# Fitting a minibinder to an ECF sigma factor

The surface covered by the binder was mostly helical, with exposed aromatic and aliphatic side chains lying among charged ones. It belonged to our target, an RNA polymerase sigma-70 factor of the ECF subfamily from Anseongella ginsenosidimutans.

Here is the target: MAVKTTNENPFSDEQLLERLKNGDQTAFAMIYDRYAADLIWYGSKKLSSLEEARDLVHDLFVEFWDKRERIHINSSFKSYLFSAARYRIIDHIRKNARRDYYAAVINLLDLETDDSTHDDILFRDLSKIAESEIDKLPPRTREIFRLSRQRQLSVREIARELNLSDQTVKNQLSAALRKLKPAIQKIAKNFIFL

And here is the 92-residue starting binder: SRRKRMLEKLLETAERMLKEGKVDPDEILMAIISAIHIGSAFLALAFLPFFGIVAEIEEDGDEDLADEAKRIIKESLEDLIEEVEEEIEKEE

Predicted structure:
Amino acid sequence: MAVKTTNENPFSDEQLLERLKNGDQTAFAMIYDRYAADLIWYGSKKLSSLEEARDLVHDLFVEFWDKRERIHINSSFKSYLFSAARYRIIDHIRKNARRDYYAAVINLLDLETDDSTHDDILFRDLSKIAESEIDKLPPRTREIFRLSRQRQLSVREIARELNLSDQTVKNQLSAALRKLKPAIQKIAKNFIFL
Amino acid sequence: SRRKRMLEKLLETAERMLKEGKVDPDEILMAIISAIHIGSAFLALAFLPFFGIVAEIEEDGDEDLADEAKRIIKESLEDLIEEVEEEIEKEE
């Protein structure tokens, strides 16, 4: 039952929240009607199943009702609901990532066998991208990063070997990580949101 | 062995983050790179989803849900610690 115009429900979110805190089930139903479809649509984009998105949003609203008197909202209520849904989606994916990981490993073993190594498409892609990004670093930054990661030298040891300050070495390591992070995040997001 | 020493260092890092309740994405990224260099697909793929979760939470930045974010991070670290501990036991 969709309310299409902005004025067909005269109550603001703030008014509905106040009524909800007093146990008003009608206010709860109005909040649900206002936001649930958009939340389910958002969740369905992140999950493999519309049914899982519906269950997740239902559970979000059940918990919201249960905690109604204790919730402190500093942002807009819409922003609060979408952030709460986002965290529940993240938690759902986290709880299933181990199962999805094992399934991917089993499939790779069934498709390819190597007595010395197992080819893992994701690990090979991750490794290739990481090395490509390291190779793109400015020469001094790359040198410092490789001393840190491949030779396991501390910041102080690198600083001494290259005659630099500890702070310069720290700054260069941070710069290297800033360059690497977007590429690795992209892979990580693809792995999580299979 | 070198692999066992790396696993123990990764475990110490994860345990410290759990104890302090603070997560540094740079340390997680460094752990992934270290796992790649020792050729450990298992370790790299153990840390990779955690890196993704932490990055998503930091992009959100919602103070109203800070406790929820802390809970997800804590539970993720506990799971990661169990996985690293299992790998250390296999090296013995």

All structures and outcomes came from computation, and none was measured. In each trial a script mutated the incumbent, the best binder so far, and the variant was compared with it.

## 1. Position 76

We began in the binder's fourth helix, with glutamate in place of Ser76, which only grazed target Arg94. Predicted engagement was comparable to the incumbent's, so the starting design stayed. The glutamate formed a salt bridge with Arg94, but the pose shifted, and the new ion pair brought no evident net gain.

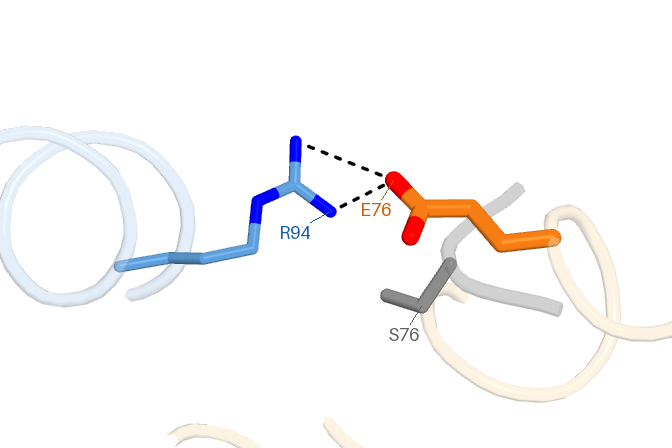
Glutamate in place of binder Ser76 beside target Arg94, with the old side chain gray, the new one orange and target residues blue. Each close-up shows one of several predicted models, with close polar atoms joined by dashes; the description keeps to bonds found in a majority of the models.

## 2. Position 41

Next came valine in place of Ala41, a third-helix residue resting on target Phe123. The mutation made predicted binding weaker and was dropped. Valine kept Phe123 and reached target Leu108, while binder Ile72 lost target Asp91. Perhaps a side chain branched so near the backbone suited this helical site poorly.

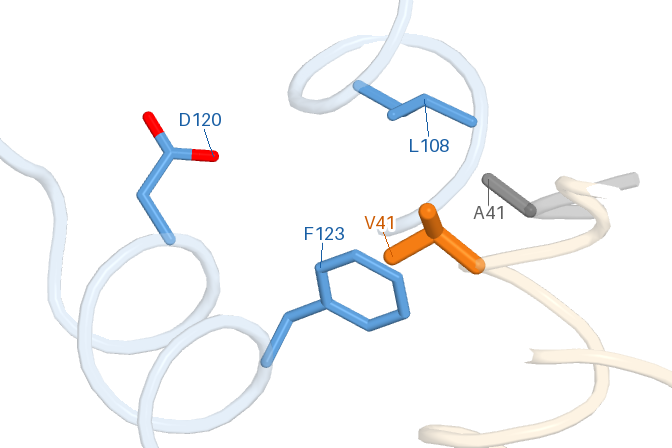
Valine in place of binder Ala41, with target Leu108, Asp120 and Phe123.

## 3. Position 26

In the second helix, Asp26 lay against target Leu177 and paired with target Lys181. With serine in place of Asp26, the variant bound worse in the model and was set aside. Serine merely brushed Leu177, and the missing salt bridge was the likely cost.

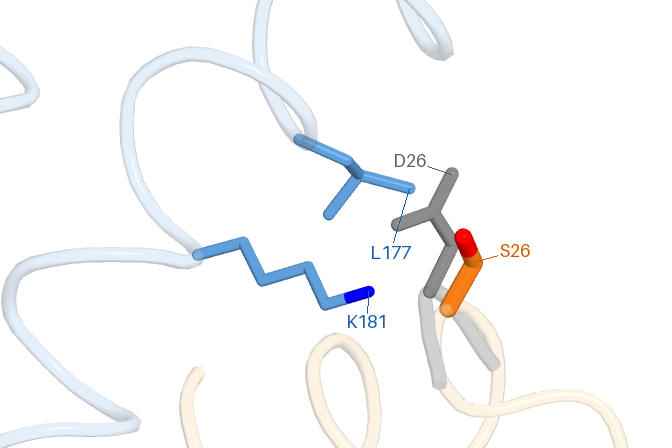
Serine in place of binder Asp26, with target Leu177 and Lys181.

## 4. Positions 44, 53 and 62

This trial put glutamate in place of Ala44, methionine in place of Ile53 and asparagine in place of Asp62. The alanine had touched target Phe123 and the isoleucine target Ile90; the aspartate had no consistent partner. The variant was expected to bind far less tightly and was discarded. It could not be placed reliably on the target. Burying a charge beside Phe123 was a plausible cause, though no mutation was isolated.

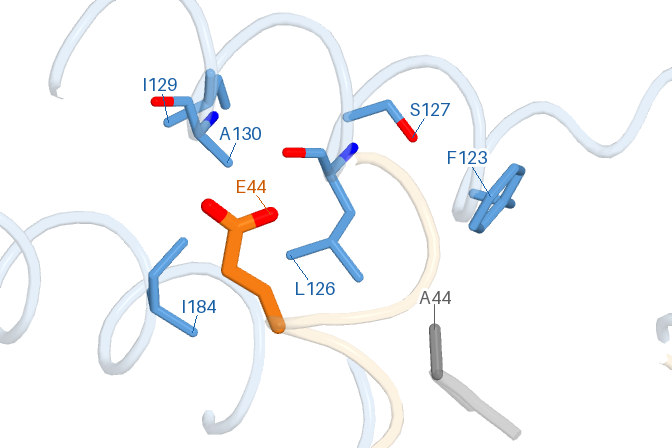
Glutamate in place of binder Ala44, laid onto the earlier pose, near target Phe123, Leu126 and Ile184.

## 5. Position 60

Then came asparagine in place of Asp60, which just reached target Tyr87 from the third helix. The predicted interaction was essentially unaffected, and the incumbent stood. Asparagine only skimmed target Asn74 and Ser83, suggesting that the charge mattered little in this pose.

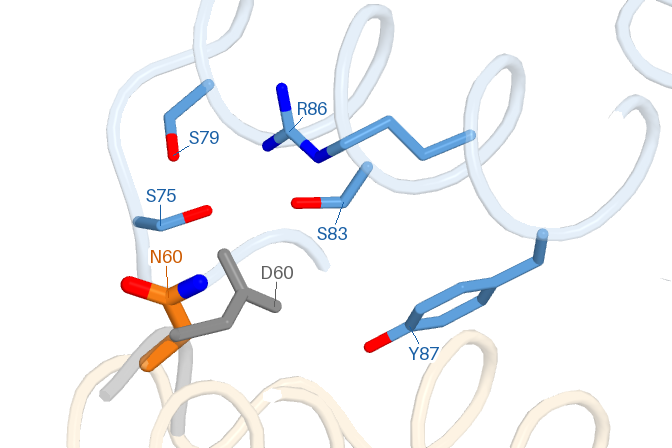
Asparagine in place of binder Asp60, near target Ser83, Arg86 and Tyr87.

## 6. Positions 36, 60 and 72

Here we had leucine in place of Ile36, glutamate in place of Asp60 and aspartate in place of Ile72. On the target, Ile36 had touched Leu126 and Ser127, Asp60 had grazed Tyr87, and Ile72 had met Tyr87 and Asp91. Predicted binding was judged far worse, and the set was rejected. The leucine added target Phe123, the glutamate found no lasting partner, and the aspartate kept only Tyr87. An acid near target Asp91 may have been repelled, but the blame could not be assigned.

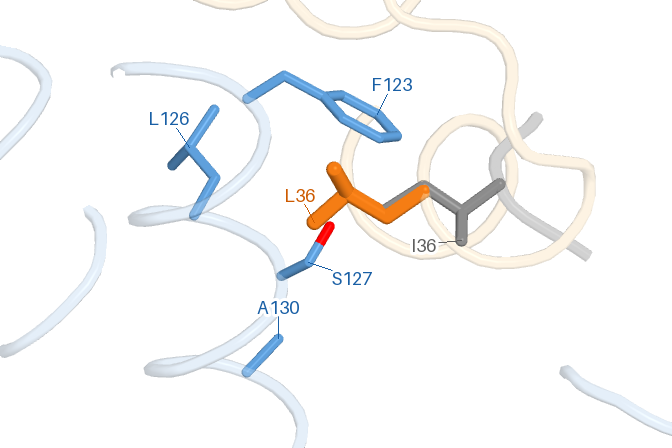
Leucine in place of binder Ile36, with target Phe123, Leu126, Ser127 and Ala130.

## 7. Positions 41, 49 and 65

This variant carried lysine in place of Ala41, glutamine in place of Pro49 and phenylalanine in place of Leu65. On the target, the alanine had touched Phe123, the proline Phe191 and Ile192, and the loop leucine Tyr80, Ser83, Ala84 and Tyr87. Predicted engagement improved, and this became the incumbent.

In a shifted pose, lysine kept Phe123, reached target Asp119 and formed a salt bridge with target Asp120. Glutamine kept Phe191 and hydrogen-bonded to the backbone of target Arg94, while phenylalanine met target Lys46, Arg86, Ile89 and Ile90. Unlike valine, lysine offered an unbranched stem for the aromatic ring and a charged tip for the acid. That may have helped, but the credit belonged to the set.

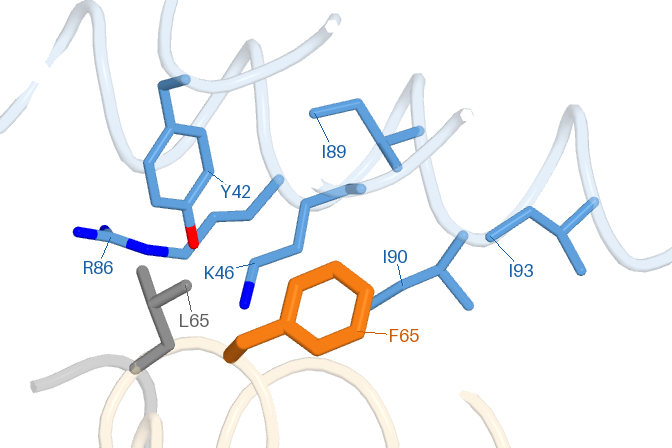
Phenylalanine in place of binder Leu65, with the old binder laid onto the new pose, near target Lys46, Arg86, Ile89 and Ile90.

## 8. Position 72

Binder Ile72 now lay against target Tyr87, Ile90 and Arg94. Leucine in place of Ile72 made predicted binding no different and was not adopted. It retained Tyr87 and Ile90, so either aliphatic shape apparently served.

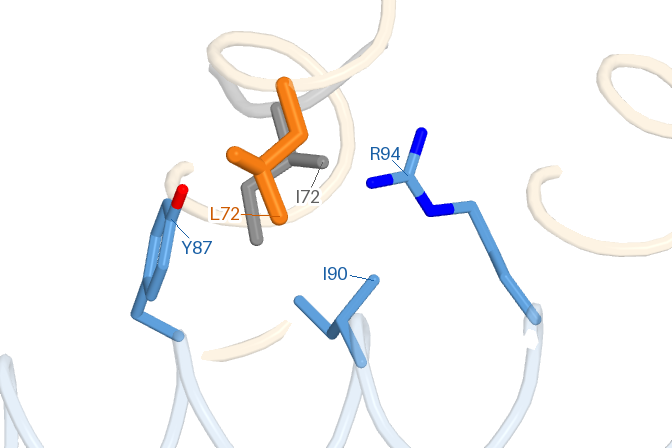
Leucine in place of binder Ile72, with target Tyr87, Ile90 and Arg94.

## 9. Position 45

We then saw tyrosine in place of Leu45, which contacted target Asp119 and Leu122 from the third helix. The modelled variant bound far worse and was dropped. Yet tyrosine added target Phe123 and Phe191 and hydrogen-bonded to the target backbone, while binder Gln49 lost Phe191. The ring may have crowded the site; the contacts alone did not explain so large a loss.

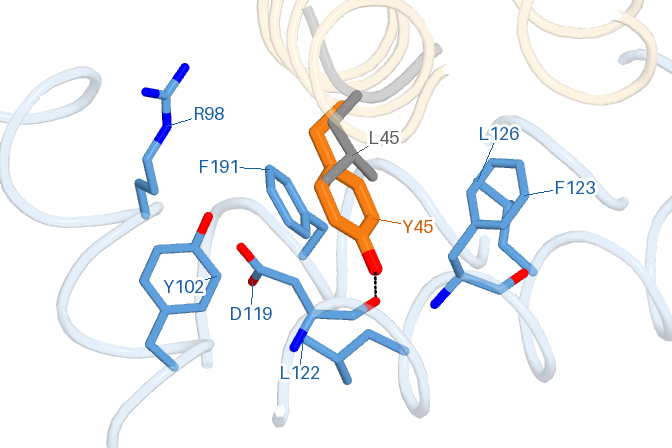
Tyrosine in place of binder Leu45, among target Asp119, Leu122, Phe123 and Phe191.

## 10. Position 79

The next mutation was phenylalanine in place of Asp79, a fourth-helix residue with no steady partner in this pose. The variant was expected to bind more tightly and took over as incumbent. The ring settled against target Ala97 and Arg98, probably supplying nonpolar packing that aspartate could not. The pose also moved: binder Phe42 gained target Tyr102, and binder Asp62 lost target Tyr42 and Lys46.

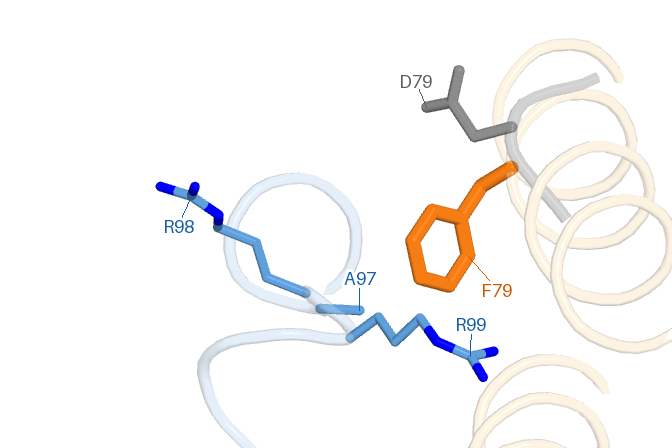
Phenylalanine in place of binder Asp79, with the old binder laid onto the new pose, beside target Ala97, Arg98 and Arg99.

## 11. Position 76

Glutamate in place of Ser76 came up again, with the serine now nestled against target Arg94. The predicted interaction suffered, and serine stayed. As in trial 1, a salt bridge to Arg94 formed and the pose shifted. This time the shift undid packing gained with Phe79, including binder Phe42 on target Tyr102, which may explain the different result.

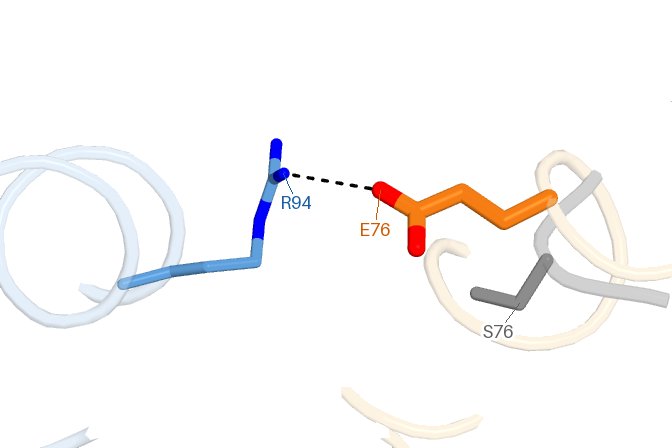
Glutamate in place of binder Ser76, beside target Arg94.

## 12. Position 42

This trial put tyrosine in place of Phe42, whose ring touched target Tyr102 and Ile106. Predicted binding was judged equivalent, and phenylalanine remained. Tyrosine held Tyr102 and traded Ile106 for target Arg99, so the hydroxyl seemed tolerated without being useful.

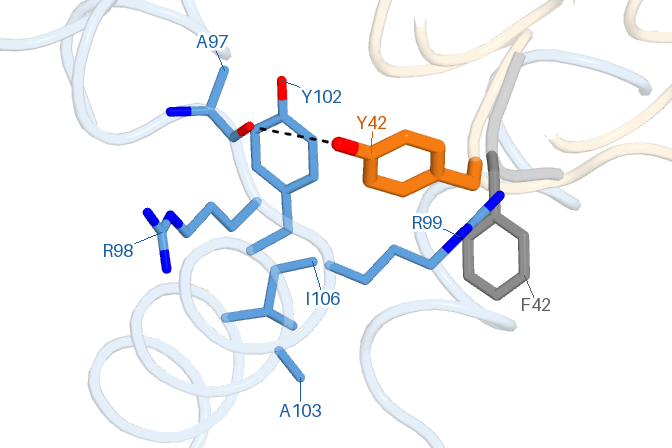
Tyrosine in place of binder Phe42, near target Arg99, Tyr102 and Ile106.

## 13. Position 62

In the binder's loop, Asp62 now hydrogen-bonded to target Ser83. With asparagine in place of Asp62, predicted engagement was comparable, and the incumbent held. The amide kept that bond and added one to target Ser75. Apparently, hydrogen bonding here did not require a charge.

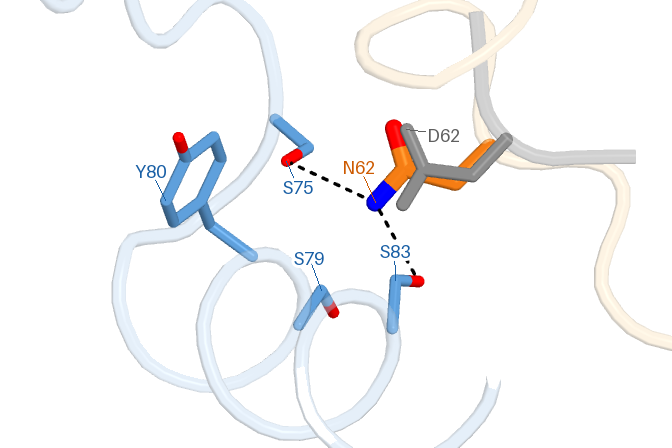
Asparagine in place of binder Asp62, near target Ser75 and Ser83.

## 14. Positions 36, 44 and 87

Next were valine in place of Ile36, leucine in place of Ala44 and glutamine in place of Glu87. The old residues had, respectively, touched target Leu126 and Ser127, touched target Phe123, and paired with target Arg99. Together the mutations made predicted binding far weaker, and none was kept. No trustworthy pose emerged. As in trial 4, Ala44 had been enlarged, hinting at little room there, though neither trial tested that alone.

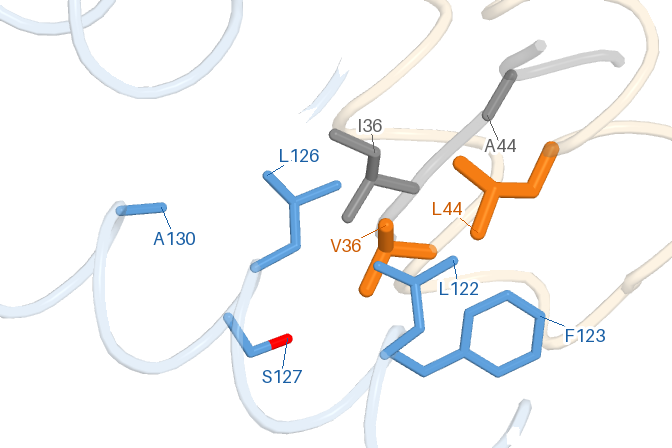
Valine in place of binder Ile36 and leucine in place of binder Ala44, near target Phe123, Leu126 and Ser127.

## 15. Positions 2, 62 and 86

This variant combined phenylalanine in place of Arg2, asparagine in place of Asp62 and arginine in place of Glu86. Arg2 had no regular partner, Asp62 bonded to target Ser83, and Glu86 paired with target Arg99. It bound about as well in the model and was not carried forward. Phenylalanine reached target Gln152, asparagine behaved as in trial 13, and the new arginine made no lasting contact. Either the lost salt bridge mattered little or gains elsewhere offset it.

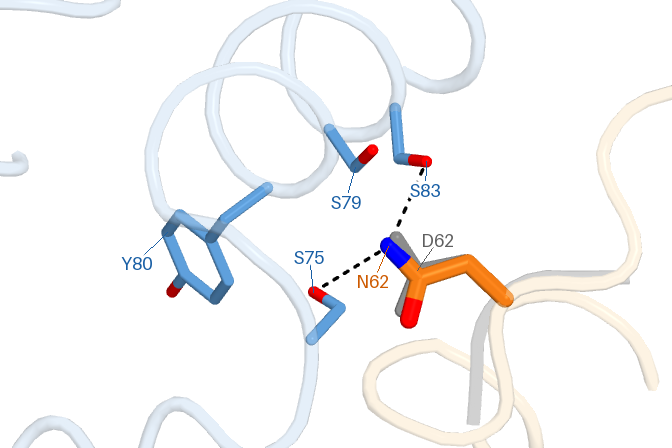
Asparagine in place of binder Asp62, with target Ser75, Ser79, Tyr80 and Ser83.

## 16. Positions 26, 57 and 86

Here came tryptophan in place of Asp26, arginine in place of Ile57 and tyrosine in place of Glu86. On the target, Asp26 had engaged Leu177 and Lys181, Ile57 had brushed Tyr87 and Ile90, and Glu86 had paired with Arg99. The variant was expected to bind far less tightly and was rejected. In a shifted pose, tryptophan lay on target Leu177, Arg178 and Lys181, while the other new residues found no steady partners. Losing the Lys181 salt bridge probably contributed, as in trial 3.

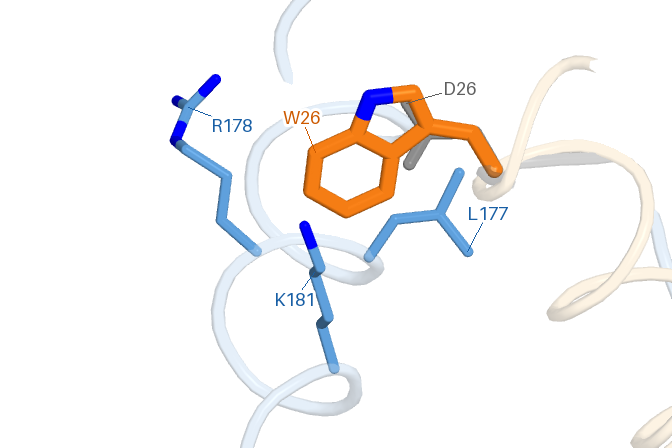
Tryptophan in place of binder Asp26, with the old binder laid onto the new pose, near target Leu177, Arg178 and Lys181.

## 17. Position 48

In the third helix, Leu48 sat among target Leu126, Ala188 and Phe191. With valine in place of Leu48, the predicted interaction suffered, so leucine stayed. Valine kept those partners and added target Ile187, but binder Lys41 lost its salt bridge to target Asp120, and packing by the second helix thinned. The shorter side chain may have seated the helices less well.

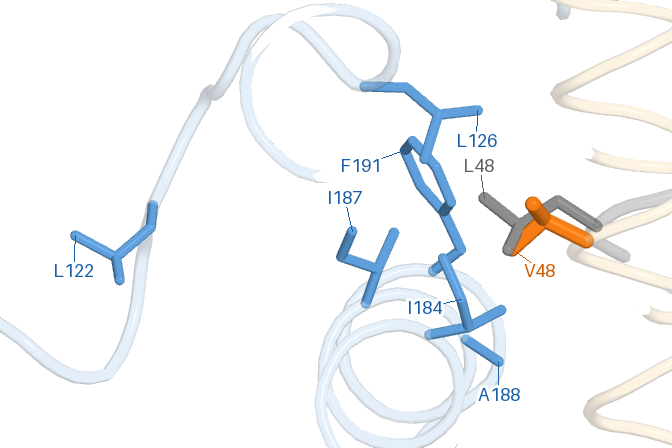
Valine in place of binder Leu48, among target Leu126, Ile187, Ala188 and Phe191.

## 18. Positions 51, 56 and 63

This trial put methionine in place of Phe51, aspartate in place of Glu56 and leucine in place of Glu63. On the target, Phe51 had touched Ile184 and Gln185, Glu56 had paired with Arg86 and Lys189 beside Phe193, and Glu63 had grazed Asn74. Predicted binding was judged worse, and the incumbent remained. Methionine added target Ala188, leucine made no consistent contact, and aspartate kept Arg86 but lost Lys189. Its shorter reach was one possible cause.

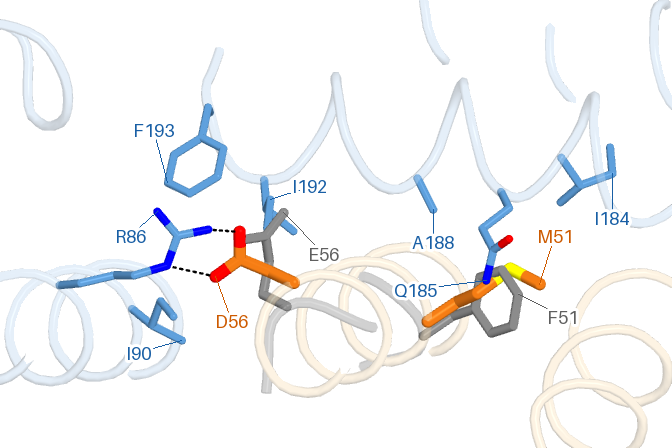
Aspartate in place of binder Glu56 and methionine in place of binder Phe51, near target Arg86, Ile184, Gln185 and Phe193.

## What this target wants

The best design was the one from trial 10, carrying Lys41, Gln49, Phe65 and Phe79. It had a confidently modelled interface and was predicted to bind far better than the start.

Its sequence was: SRRKRMLEKLLETAERMLKEGKVDPDEILMAIISAIHIGSKFLALAFLQFFGIVAEIEEDGDEDFADEAKRIIKESLEFLIEEVEEEIEKEE

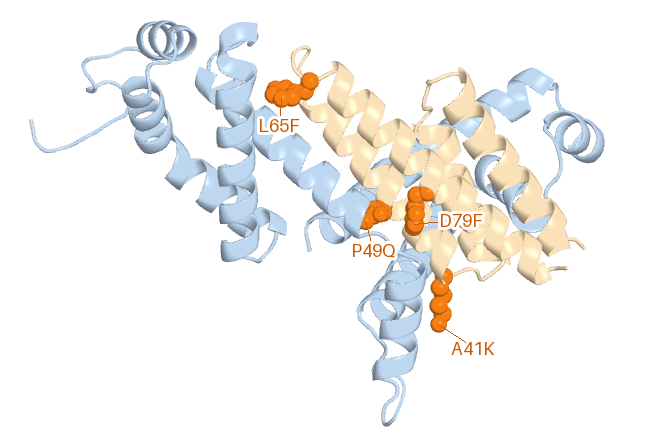
The final complex, with the target pale blue, the binder pale orange and side chains that differ from the start as orange spheres.

The predictions favored a nonpolar center, with binder Ile36, Ala44, Leu45 and Leu48 covering target Leu122, Phe123, Leu126 and Phe191. Further along, they favored phenylalanine at binder position 79, against target Ala97 and Arg98. Binder Phe65, which ended up by target Tyr80 and Tyr87, was supported only jointly with Gln49 and with Lys41, the partner of target Asp120.

Around that packing, the models preferred an acid at binder position 26 for target Lys181, and possibly glutamate's reach at 56 for target Arg86 and Lys189. They accepted either tested aromatic at binder position 42, aspartate or asparagine at 62, and isoleucine or leucine at 72.

They argued against valine at binder positions 41 and 48, tyrosine at 45, glutamate at 76 once Phe79 was present and, less certainly, anything larger than alanine at 44. An added contact or salt bridge did not by itself predict tighter binding, particularly when packing elsewhere was lost.